The target was a transcriptional regulator of the ArsR family, or possibly a single domain of one. Its binding site comprised one face of a helix together with neighboring strands and loops, and the binder was a nanobody (VHH).

Target sequence: MADWTFLTNHAHVLLCVSTDPGMRLRDIAVAVGITERAAQRIIAELVTDGYLTRRREGRRNHYQLHPELPLRHPLEDHHHIGELLETLGTDQRVQAPNS

Starting nanobody: QWQLVESGGGLVQAGGSLRLSCTASGFTVSTNIMGWYRQTAGNEREWVAFIARYGSTIYADSVKGRFTISRDNAKNTVYLQMNSLKPEDTAVYYCATEDYDDDGYDYYWGQGTPVTVSS

Predicted complex (target, then binder):
């Protein structure tokens, strides 16, 4: 893994949830490269700050993003979280192949 | 021990207003996401509004422009101002917050305060 990355693990968790709103905590932790305990704390912080709402569906959580909320740093808070996620969510796997 | 106590529900005519209150004990409302849900008989609880730790507010589409969530940190209380009430707003309204620890998370609910909006 690189010594540093451009985004925090809060953004990485949001990317996971934006792709799969029902993603299991274990799978989020693996994808981000952190412990389940760290992933749980990040999710709770995102919920506490309003970026996510979570509810239980059977034995899974379902997450709702609130993309209208602004980014937090003063250098970037004129943009919304949805803009960030749309930019980074251009995964080739979701694009239908052409001819 | 965490407790949430709702008040302010009642009977009101369509087009009227009510203000619900939720007073918390055992924790500080400004450190938690605080929200309102509502429930009609035979249905799941429906999310209505949240106020986040730093004051951002989020509303369900069905109540935007009519309902306002706010809080008074000195009184450790969250409010739901409900204006332009409609019969479909009739429900039991619950105050809620999320608590989490190393083992998971849970929701804390008040006992609920009934609101009836008559035609």
């Amino acid at each position: 893994m690189a010594d540093w990355t451009f985004l925090t693990n809060h953004a990485h968790v949001l990317l996971c949830v934006s792709t799969d709103p029902g993603m299991r905590l274990r799978d989020i932790a693996v994808a981000v490269g952190i412990t389940e305990r760290a992933a749980q704390r990040i999710i709770a912080e995102l919920v506490t700050d309003g970026y996510l709402t979570r509810r239980r569906e059977g034995r899974r959580n379902h997450y709702q993003l609130h993309p209208e909320l602004p980014l937090r740093h003063p250098l970037e808070d004129h943009h919304h979280i949805g803009e960030l996620l749309e930019t980074l969510g251009t995964d080739q796997r979701v694009q239908a192949p052409n001819s | 021990q965490w407790q949430l106590v709702e008040s302010g529900g009642g009977l009101v005519q369509a087009g009227g207003s009510l203000r619900l209150s939720c007073t918390a004990s055992g924790f500080t409302v400004s450190t938690n996401i605080m929200g309102w849900y509502r429930q009609t008989a035979g249905n799941e609880r429906e999310w209505v509004a949240f106020i986040a730790r730093y004051g951002s507010t989020i509303y369900a589409d069905s109540v935007k422009g009519r309902f306002t969530i706010s809080r008074d940190n000195a009184k450790n209380t969250v409010y739901l101002q409900m204006n332009s009430l409609k019969p479909e707003d009739t429900a039991v309204y619950y105050c809620a917050t999320e608590d989490y620890d190393d083992d998971g998370y849970d929701y804390y609910w008040g006992q609920g305060t009934p609101v009836t909006v008559s035609s």

The target's helix contributed R37, Q40, R41, I43, A44, V47, T48 and D49; its strands, T53, R54, N61, Y63 and Q64; and its loops, G50, H66, E68, L69 and P70. Numbering runs sequentially along each chain and follows no antibody scheme. Nothing was measured in the laboratory: all structures and effects on binding were model predictions.

Each variant was made from, and compared with, the best nanobody so far, called the template. The starting nanobody, which the model could not place reliably on the target, was the first template.

The first variant, E98D/Y105Q, was predicted to be damaging. It shortened an acidic side chain in CDR3 and replaced an aromatic ring in the same loop with an amide. Neither design had a dependable position on the target, so contacts could not explain the difference, and the template was kept.

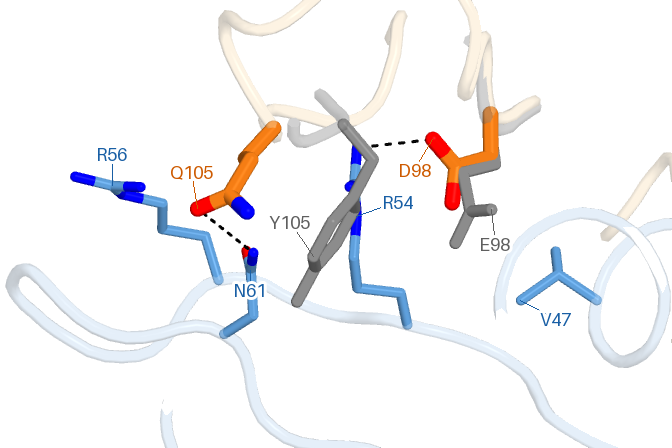
E98D/Y105Q near target V47, R54, R56 and N61, with the old binder overlaid on the new pose, old side chains gray, new ones orange and target residues blue. Only one of the repeated predictions is pictured each time, with dashes for its possible hydrogen bonds; the text counts only contacts that most of the models share.

I33L/I58N was predicted to be advantageous, and the nanobody now took up a defined position. In CDR1, L33 rested against target V47 and T48. In CDR2, N58 hydrogen-bonded to target H66 and E68 and lay against target L69. Leucine plausibly suited the nonpolar helix surface, and an amide the polar loop residues, but their contributions could not be separated. This variant became the template.

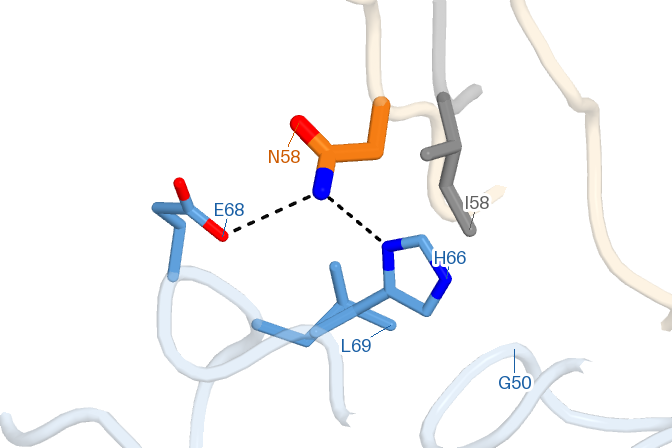
I58N beside target G50, H66, E68 and L69.

Y54A/Y107E was predicted to be tolerated, with no clear gain or loss. In CDR2, Y54 had leaned on target D49, which alanine scarcely reached. In CDR3, Y107 had hydrogen-bonded to the backbone of target R54, whereas glutamate found no lasting partner. Binder Y100, however, gained packing against target V47 and a hydrogen bond to target R54, perhaps offsetting these losses. The changes were not carried forward.

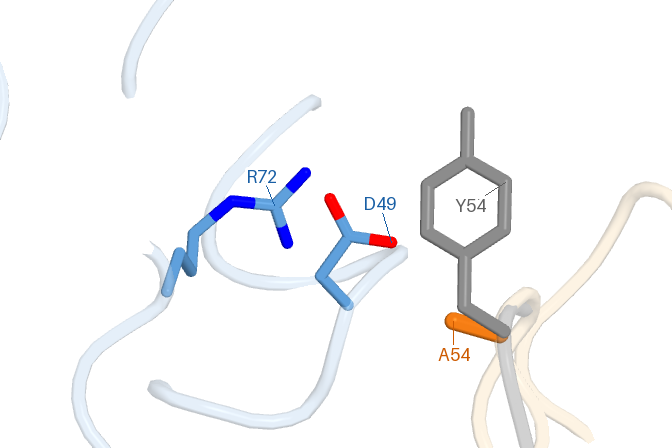
Y54A with target D49 and R72.

The model predicted N32Y/Y100W to be damaging. In the template, N32 of CDR1 only grazed target T48, while Y100 of CDR3 lay against target A44. With both side chains enlarged, the nanobody could no longer be placed with confidence. Crowding against the helix was a possible cause, though it could have arisen at either position.

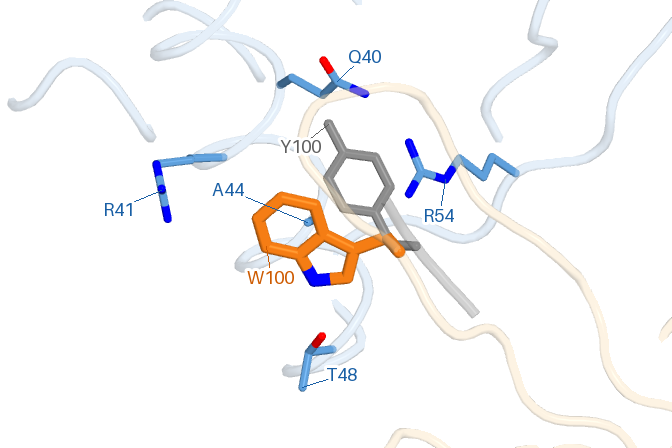
Y100W among target Q40, R41, A44, T48 and R54.

N58D/D102Y was predicted to be severely damaging, and the binding mode became uncertain. Binder N58 had hydrogen-bonded to target H66 and E68; aspartate lacked its donor group and would have brought negative charge close to that glutamate. In CDR3, D102 had formed a salt bridge with target R37, which tyrosine could not reproduce. Either change could have spoiled the charge match.

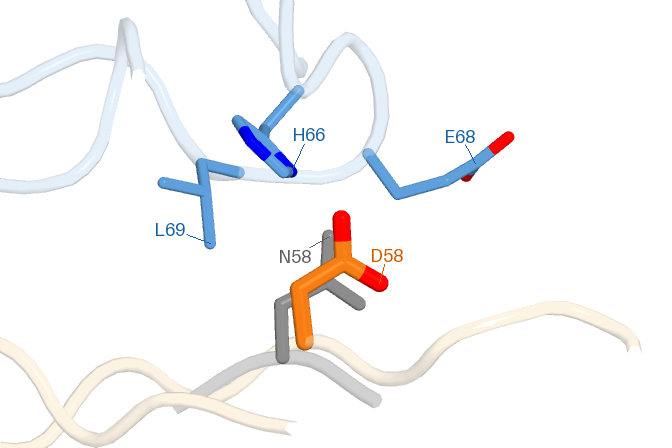
N58D next to target H66, E68 and L69.

F50W/G104P was predicted to be highly damaging. F50, in CDR2, had nestled among target G50, T53, H66 and L69, where a larger ring might not fit. G104, in CDR3, had made no persistent contact, but proline would have restricted the shape of its loop. The variant gave no reliable complex from which to distinguish these explanations.

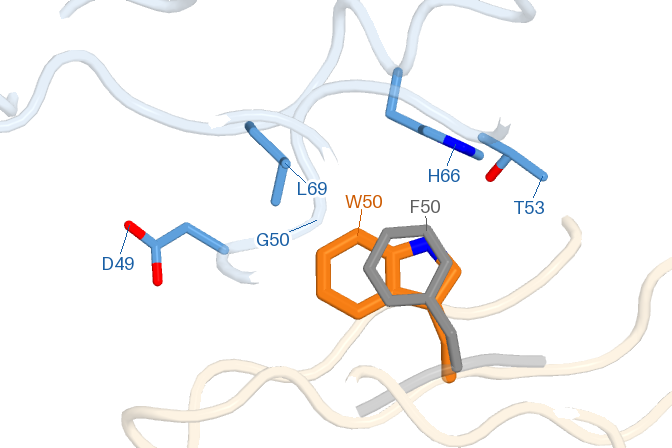
F50W amid target D49, G50, T53, H66 and L69.

Y100W/Y107E was predicted to be strongly advantageous. Where Y100 had rested on target A44, the broader tryptophan ring spread across target Q40, I43, A44, V47 and R54. At binder position 107, a hydrogen bond to the backbone of target R54 gave way to a salt bridge with its side chain. Elsewhere, binder D103 gained a salt bridge to target R37, and binder Y105 gained a hydrogen bond to target R54 while losing its packing against target R56.

Each change had appeared earlier with a different partner and brought no net benefit. They may have cooperated around target R54, or their earlier partners may have masked their value. The variant became the template, now carrying I33L/I58N/Y100W/Y107E.

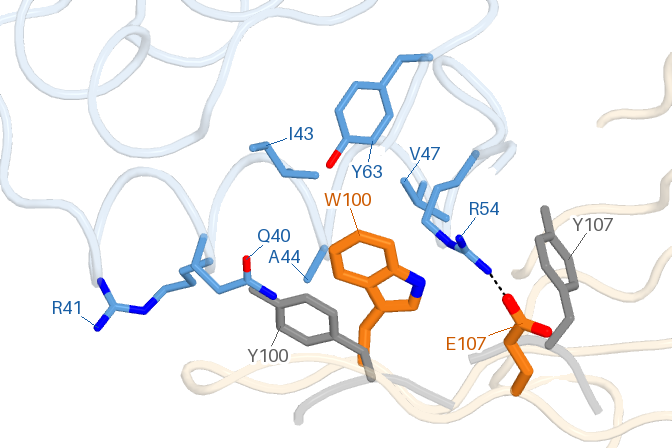
Y100W/Y107E with target Q40, I43, A44, V47 and R54.

On this template, F50L/Y54F was predicted to be severely damaging. Leucine removed the flat ring that had fitted against target G50, T53, H66 and L69, while phenylalanine removed only the hydroxyl from the binder residue lying on target D49. No dependable placement remained. F50L was the larger chemical change, but the pairing did not establish it as the cause.

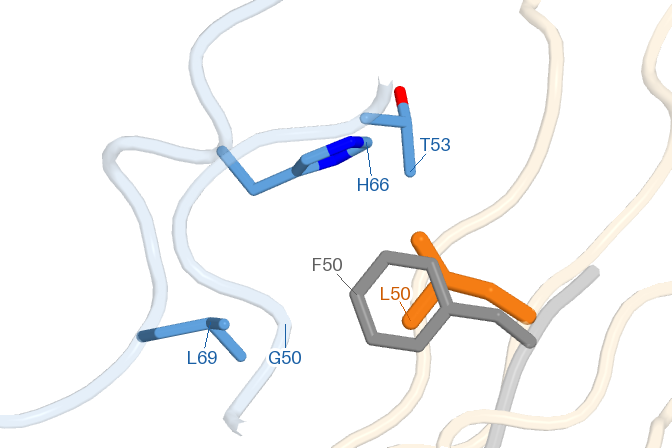
F50L facing target G50, T53, H66 and L69.

E98D/E107Y was predicted to be very damaging and left the nanobody's position unresolved. In the template, CDR3 residues E98 and E107 both formed salt bridges with target R54. The variant shortened the reach of one and returned the other to neutral tyrosine. The result suggested that well-placed carboxylates around this arginine mattered, even with W100 present in the binder.

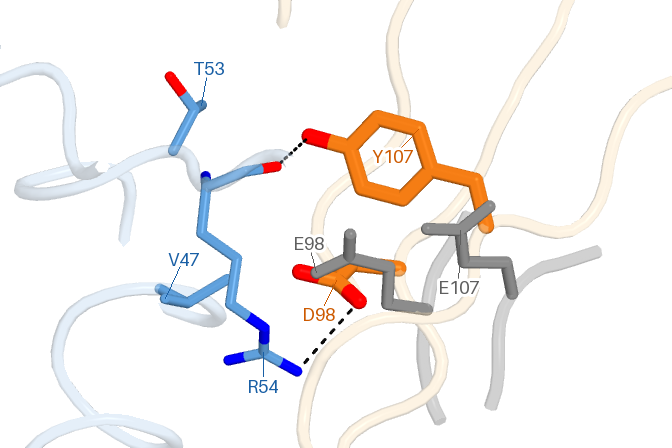
E98D/E107Y near target V47, T53 and R54.

The CDR1 pair N32L/L33V was predicted to be highly damaging. Binder N32 had only brushed target T48, whereas L33 had packed against it. Valine, shorter and branched nearer the backbone, may have failed to reach the helix, or a hydrophobic residue at binder position 32 may have disturbed the loop. The modelled complex was too uncertain to decide.

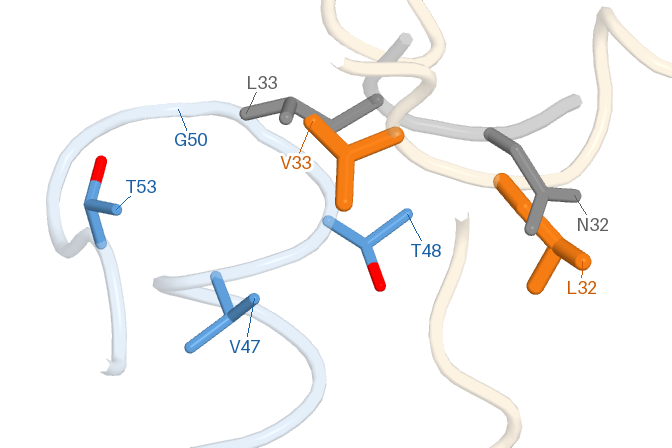
N32L/L33V alongside target V47, T48, G50 and T53.

The model predicted W100V/Y105D to be severely damaging and found no convincing arrangement for it. Valine was much too small to cover the surface from target Q40 to V47 and R54 that W100 had occupied. Binder Y105 had both packed against and hydrogen-bonded to target R54 and N61. Although aspartate can pair with arginine, the added charge apparently did not make up for the loss of these aromatic rings.

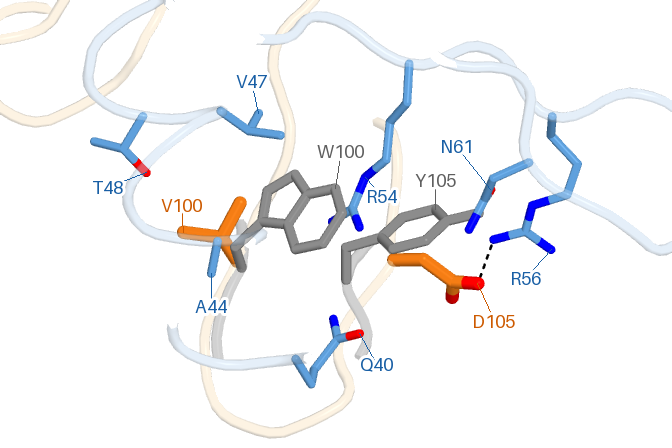
W100V/Y105D with target Q40, A44, V47, R54 and N61.

R53Y/Y105Q was predicted to be very damaging. Binder R53, in CDR2, had lain against target T48, shared a backbone-to-backbone hydrogen bond with it, and formed a salt bridge with target D49. Tyrosine gave up that charge, while glutamine at binder position 105 could still form hydrogen bonds but offered no ring to target R54 and N61. Either loss might explain why the nanobody had no settled position.

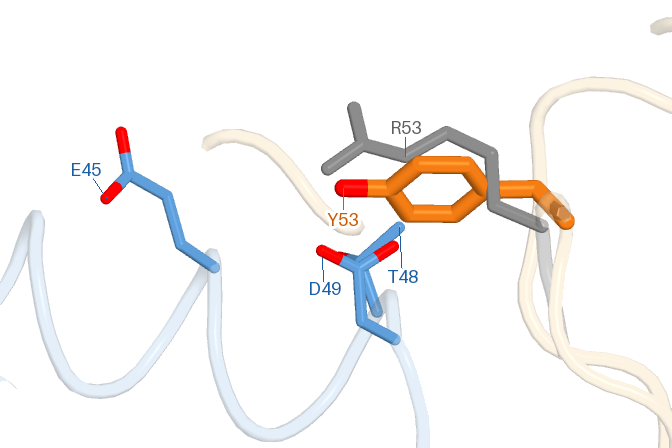
R53Y near target E45, T48 and D49, with the variant overlaid on the template's pose.

F50L/G104L was predicted to be highly damaging, with no trustworthy placement. The aromatic ring at binder position 50 was again removed. In this template, the backbone of G104 hydrogen-bonded to target Q40, and because glycine allows conformations and close approaches that other residues disfavor, leucine might have disrupted this part of the interface too.

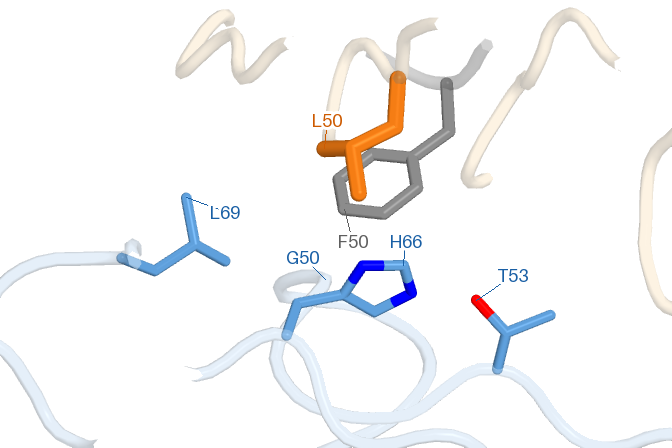
F50L with target G50, T53, H66 and L69.

Within CDR3, D102G/D103G was predicted to be severely damaging. D102 had packed against target R37 and formed salt bridges with target R37 and R41, and D103 had also paired with that R37. Afterward, G102 held no stable contact, G103 merely skimmed target Q40, and binder D101 lost its backbone hydrogen bond to the same glutamine. Loss of charge pairing was a likely cause, perhaps compounded by the flexibility of consecutive glycines.

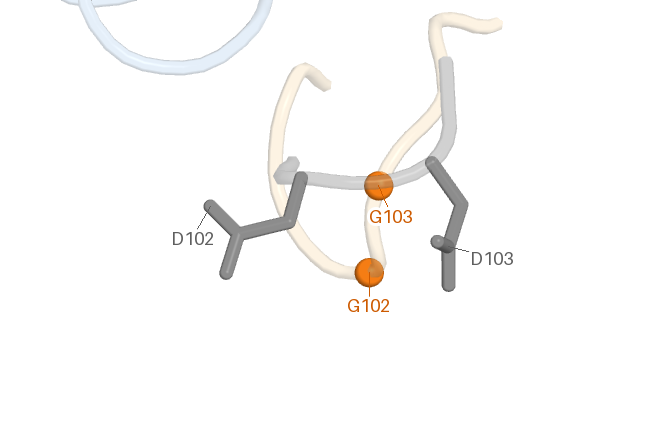
The D102G/D103G changes, with no target residue close enough to be drawn.

F50L/D103A was predicted to be very damaging, and the binding geometry was again indeterminate. Alanine removed the salt bridge from binder D103 to target R37, while leucine replaced the ring beside target H66 and L69. F50L had now fared badly with three different partners. This pointed toward a preference for phenylalanine, although the change had not been examined alone.

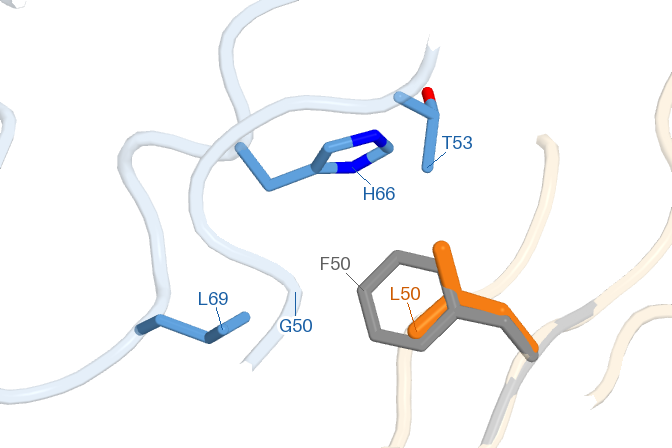
F50L near target G50, T53, H66 and L69, with the variant superimposed on the template's pose.

The CDR2 pair R53P/T57F was predicted to be highly damaging. Proline could not keep the arginine's salt bridge to target D49, and its constrained backbone, lacking an amide hydrogen, might have upset the main-chain bond to target T48. Binder T57 had made only glancing contact with target L69. Whether phenylalanine could use that surface remained unknown, because the variant could not be reliably positioned.

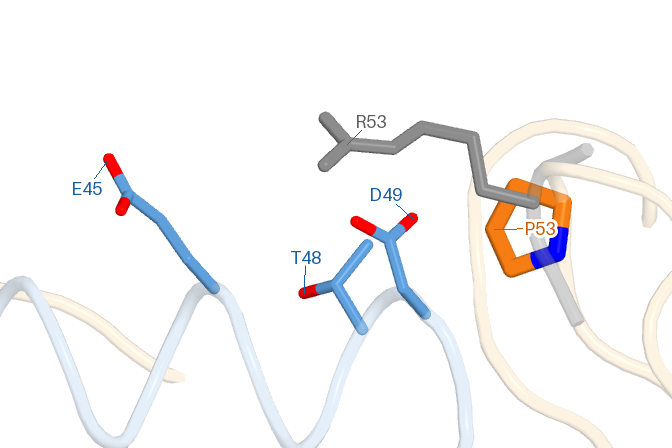
R53P beside target E45, T48 and D49.

W100Y/D103E was predicted to be severely damaging, although both changes preserved chemical class. Tyrosine offered less surface than the tryptophan that had spanned the target's helix and R54, and glutamate lengthened the side chain that had paired with target R37. The absence of a well-defined complex suggested that size and reach mattered at one or both positions.

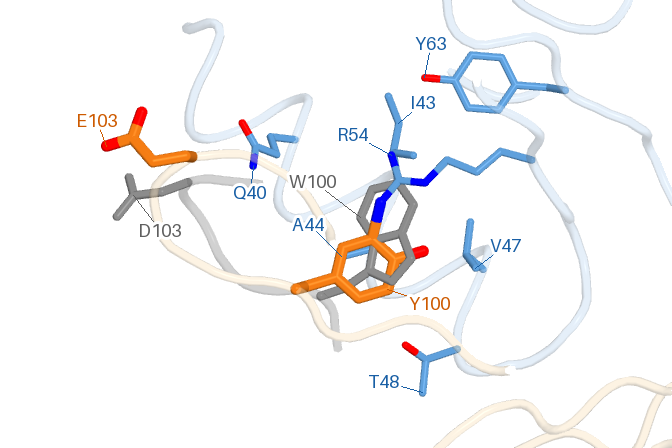
W100Y/D103E with target Q40, I43, A44, V47 and R54.

The model predicted N58R/W100M to be very damaging. Arginine could in principle have paired with target E68, but was far longer than the asparagine that had linked target H66 and E68. Methionine kept binder position 100 hydrophobic while giving up the rigid, flat indole. With no credible placement, a poorer fit at either site remained an inference.

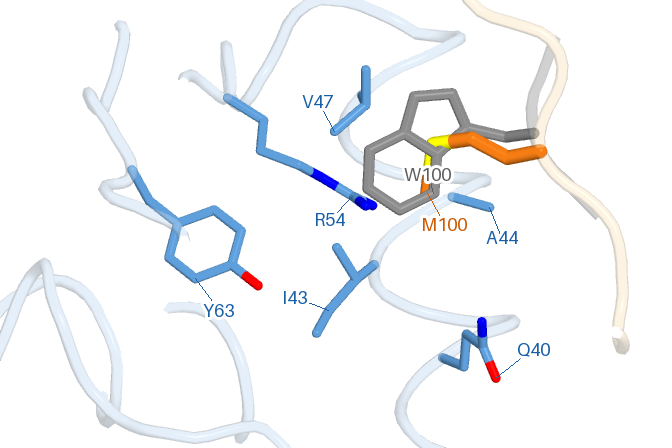
W100M among target Q40, I43, A44, V47, R54 and Y63.

Y54A/D101R was predicted to be advantageous and became the template. Binder A54 only just reached target D49, against which tyrosine had packed. In CDR3, R101 kept the backbone hydrogen bond to target Q40 despite the charge reversal, while binder D103 lost its salt bridge to target R37. These contacts did not explain the gain. Y54A had earlier been part of a tolerated pair, but neither change was isolated.

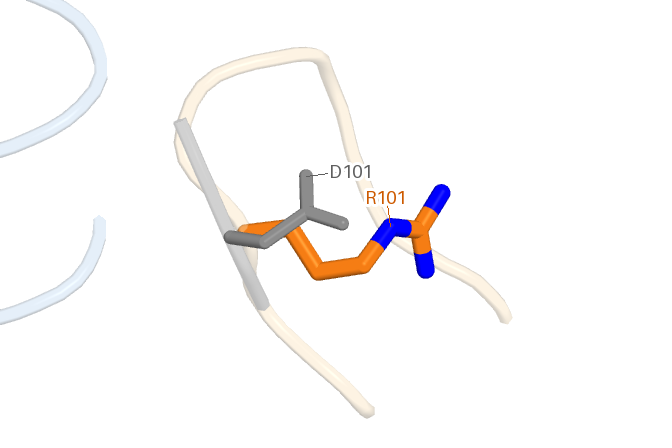
The D101R change, with no target residue near enough to be shown.

This variant was the best design overall, carrying I33L/Y54A/I58N/Y100W/D101R/Y107E. It was predicted to be far better than the starting nanobody, although confidence in its modelled interface was only moderate.

Final nanobody: QWQLVESGGGLVQAGGSLRLSCTASGFTVSTNLMGWYRQTAGNEREWVAFIARAGSTNYADSVKGRFTISRDNAKNTVYLQMNSLKPEDTAVYYCATEDWRDDGYDEYWGQGTPVTVSS

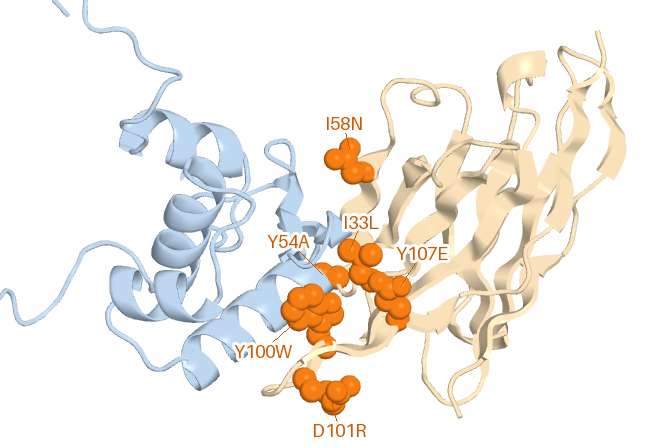
The whole final complex, with the target pale blue, the binder pale orange and side chains that differ from the start as orange spheres.

The predictions favored a binder whose CDR3 combined aromatic surface with acidic side chains. Tryptophan at position 100 covered target Q40, I43, A44, V47 and R54. Glutamates at 98 and 107 paired with target R54, tyrosine at 105 engaged target R54 and N61, and aspartate at 102 paired with target R37. Binder positions 101 and 104 met target Q40 through their backbones, with arginine accepted at the former and glycine retained at the latter.

Around the end of the target's helix and its loops, the favored binder had leucine at 33 against target T48, phenylalanine at 50 among target G50, T53, H66 and L69, arginine at 53 for target T48 and D49, and asparagine at 58 for target H66 and E68. Binder A52 and S56 and framework residues W47 and K64 added contacts that were never varied, while position 54 needed no large side chain.

The predictions argued against resizing binder F50, shrinking W100, removing the ring of Y105 or the charge of R53, placing a charge at 58, adding bulk at 32 or 104, and stripping the acidic groups that faced target R37 and R54. Because every change was made as one of a pair, these preferences were firmer for the combinations than for any single residue.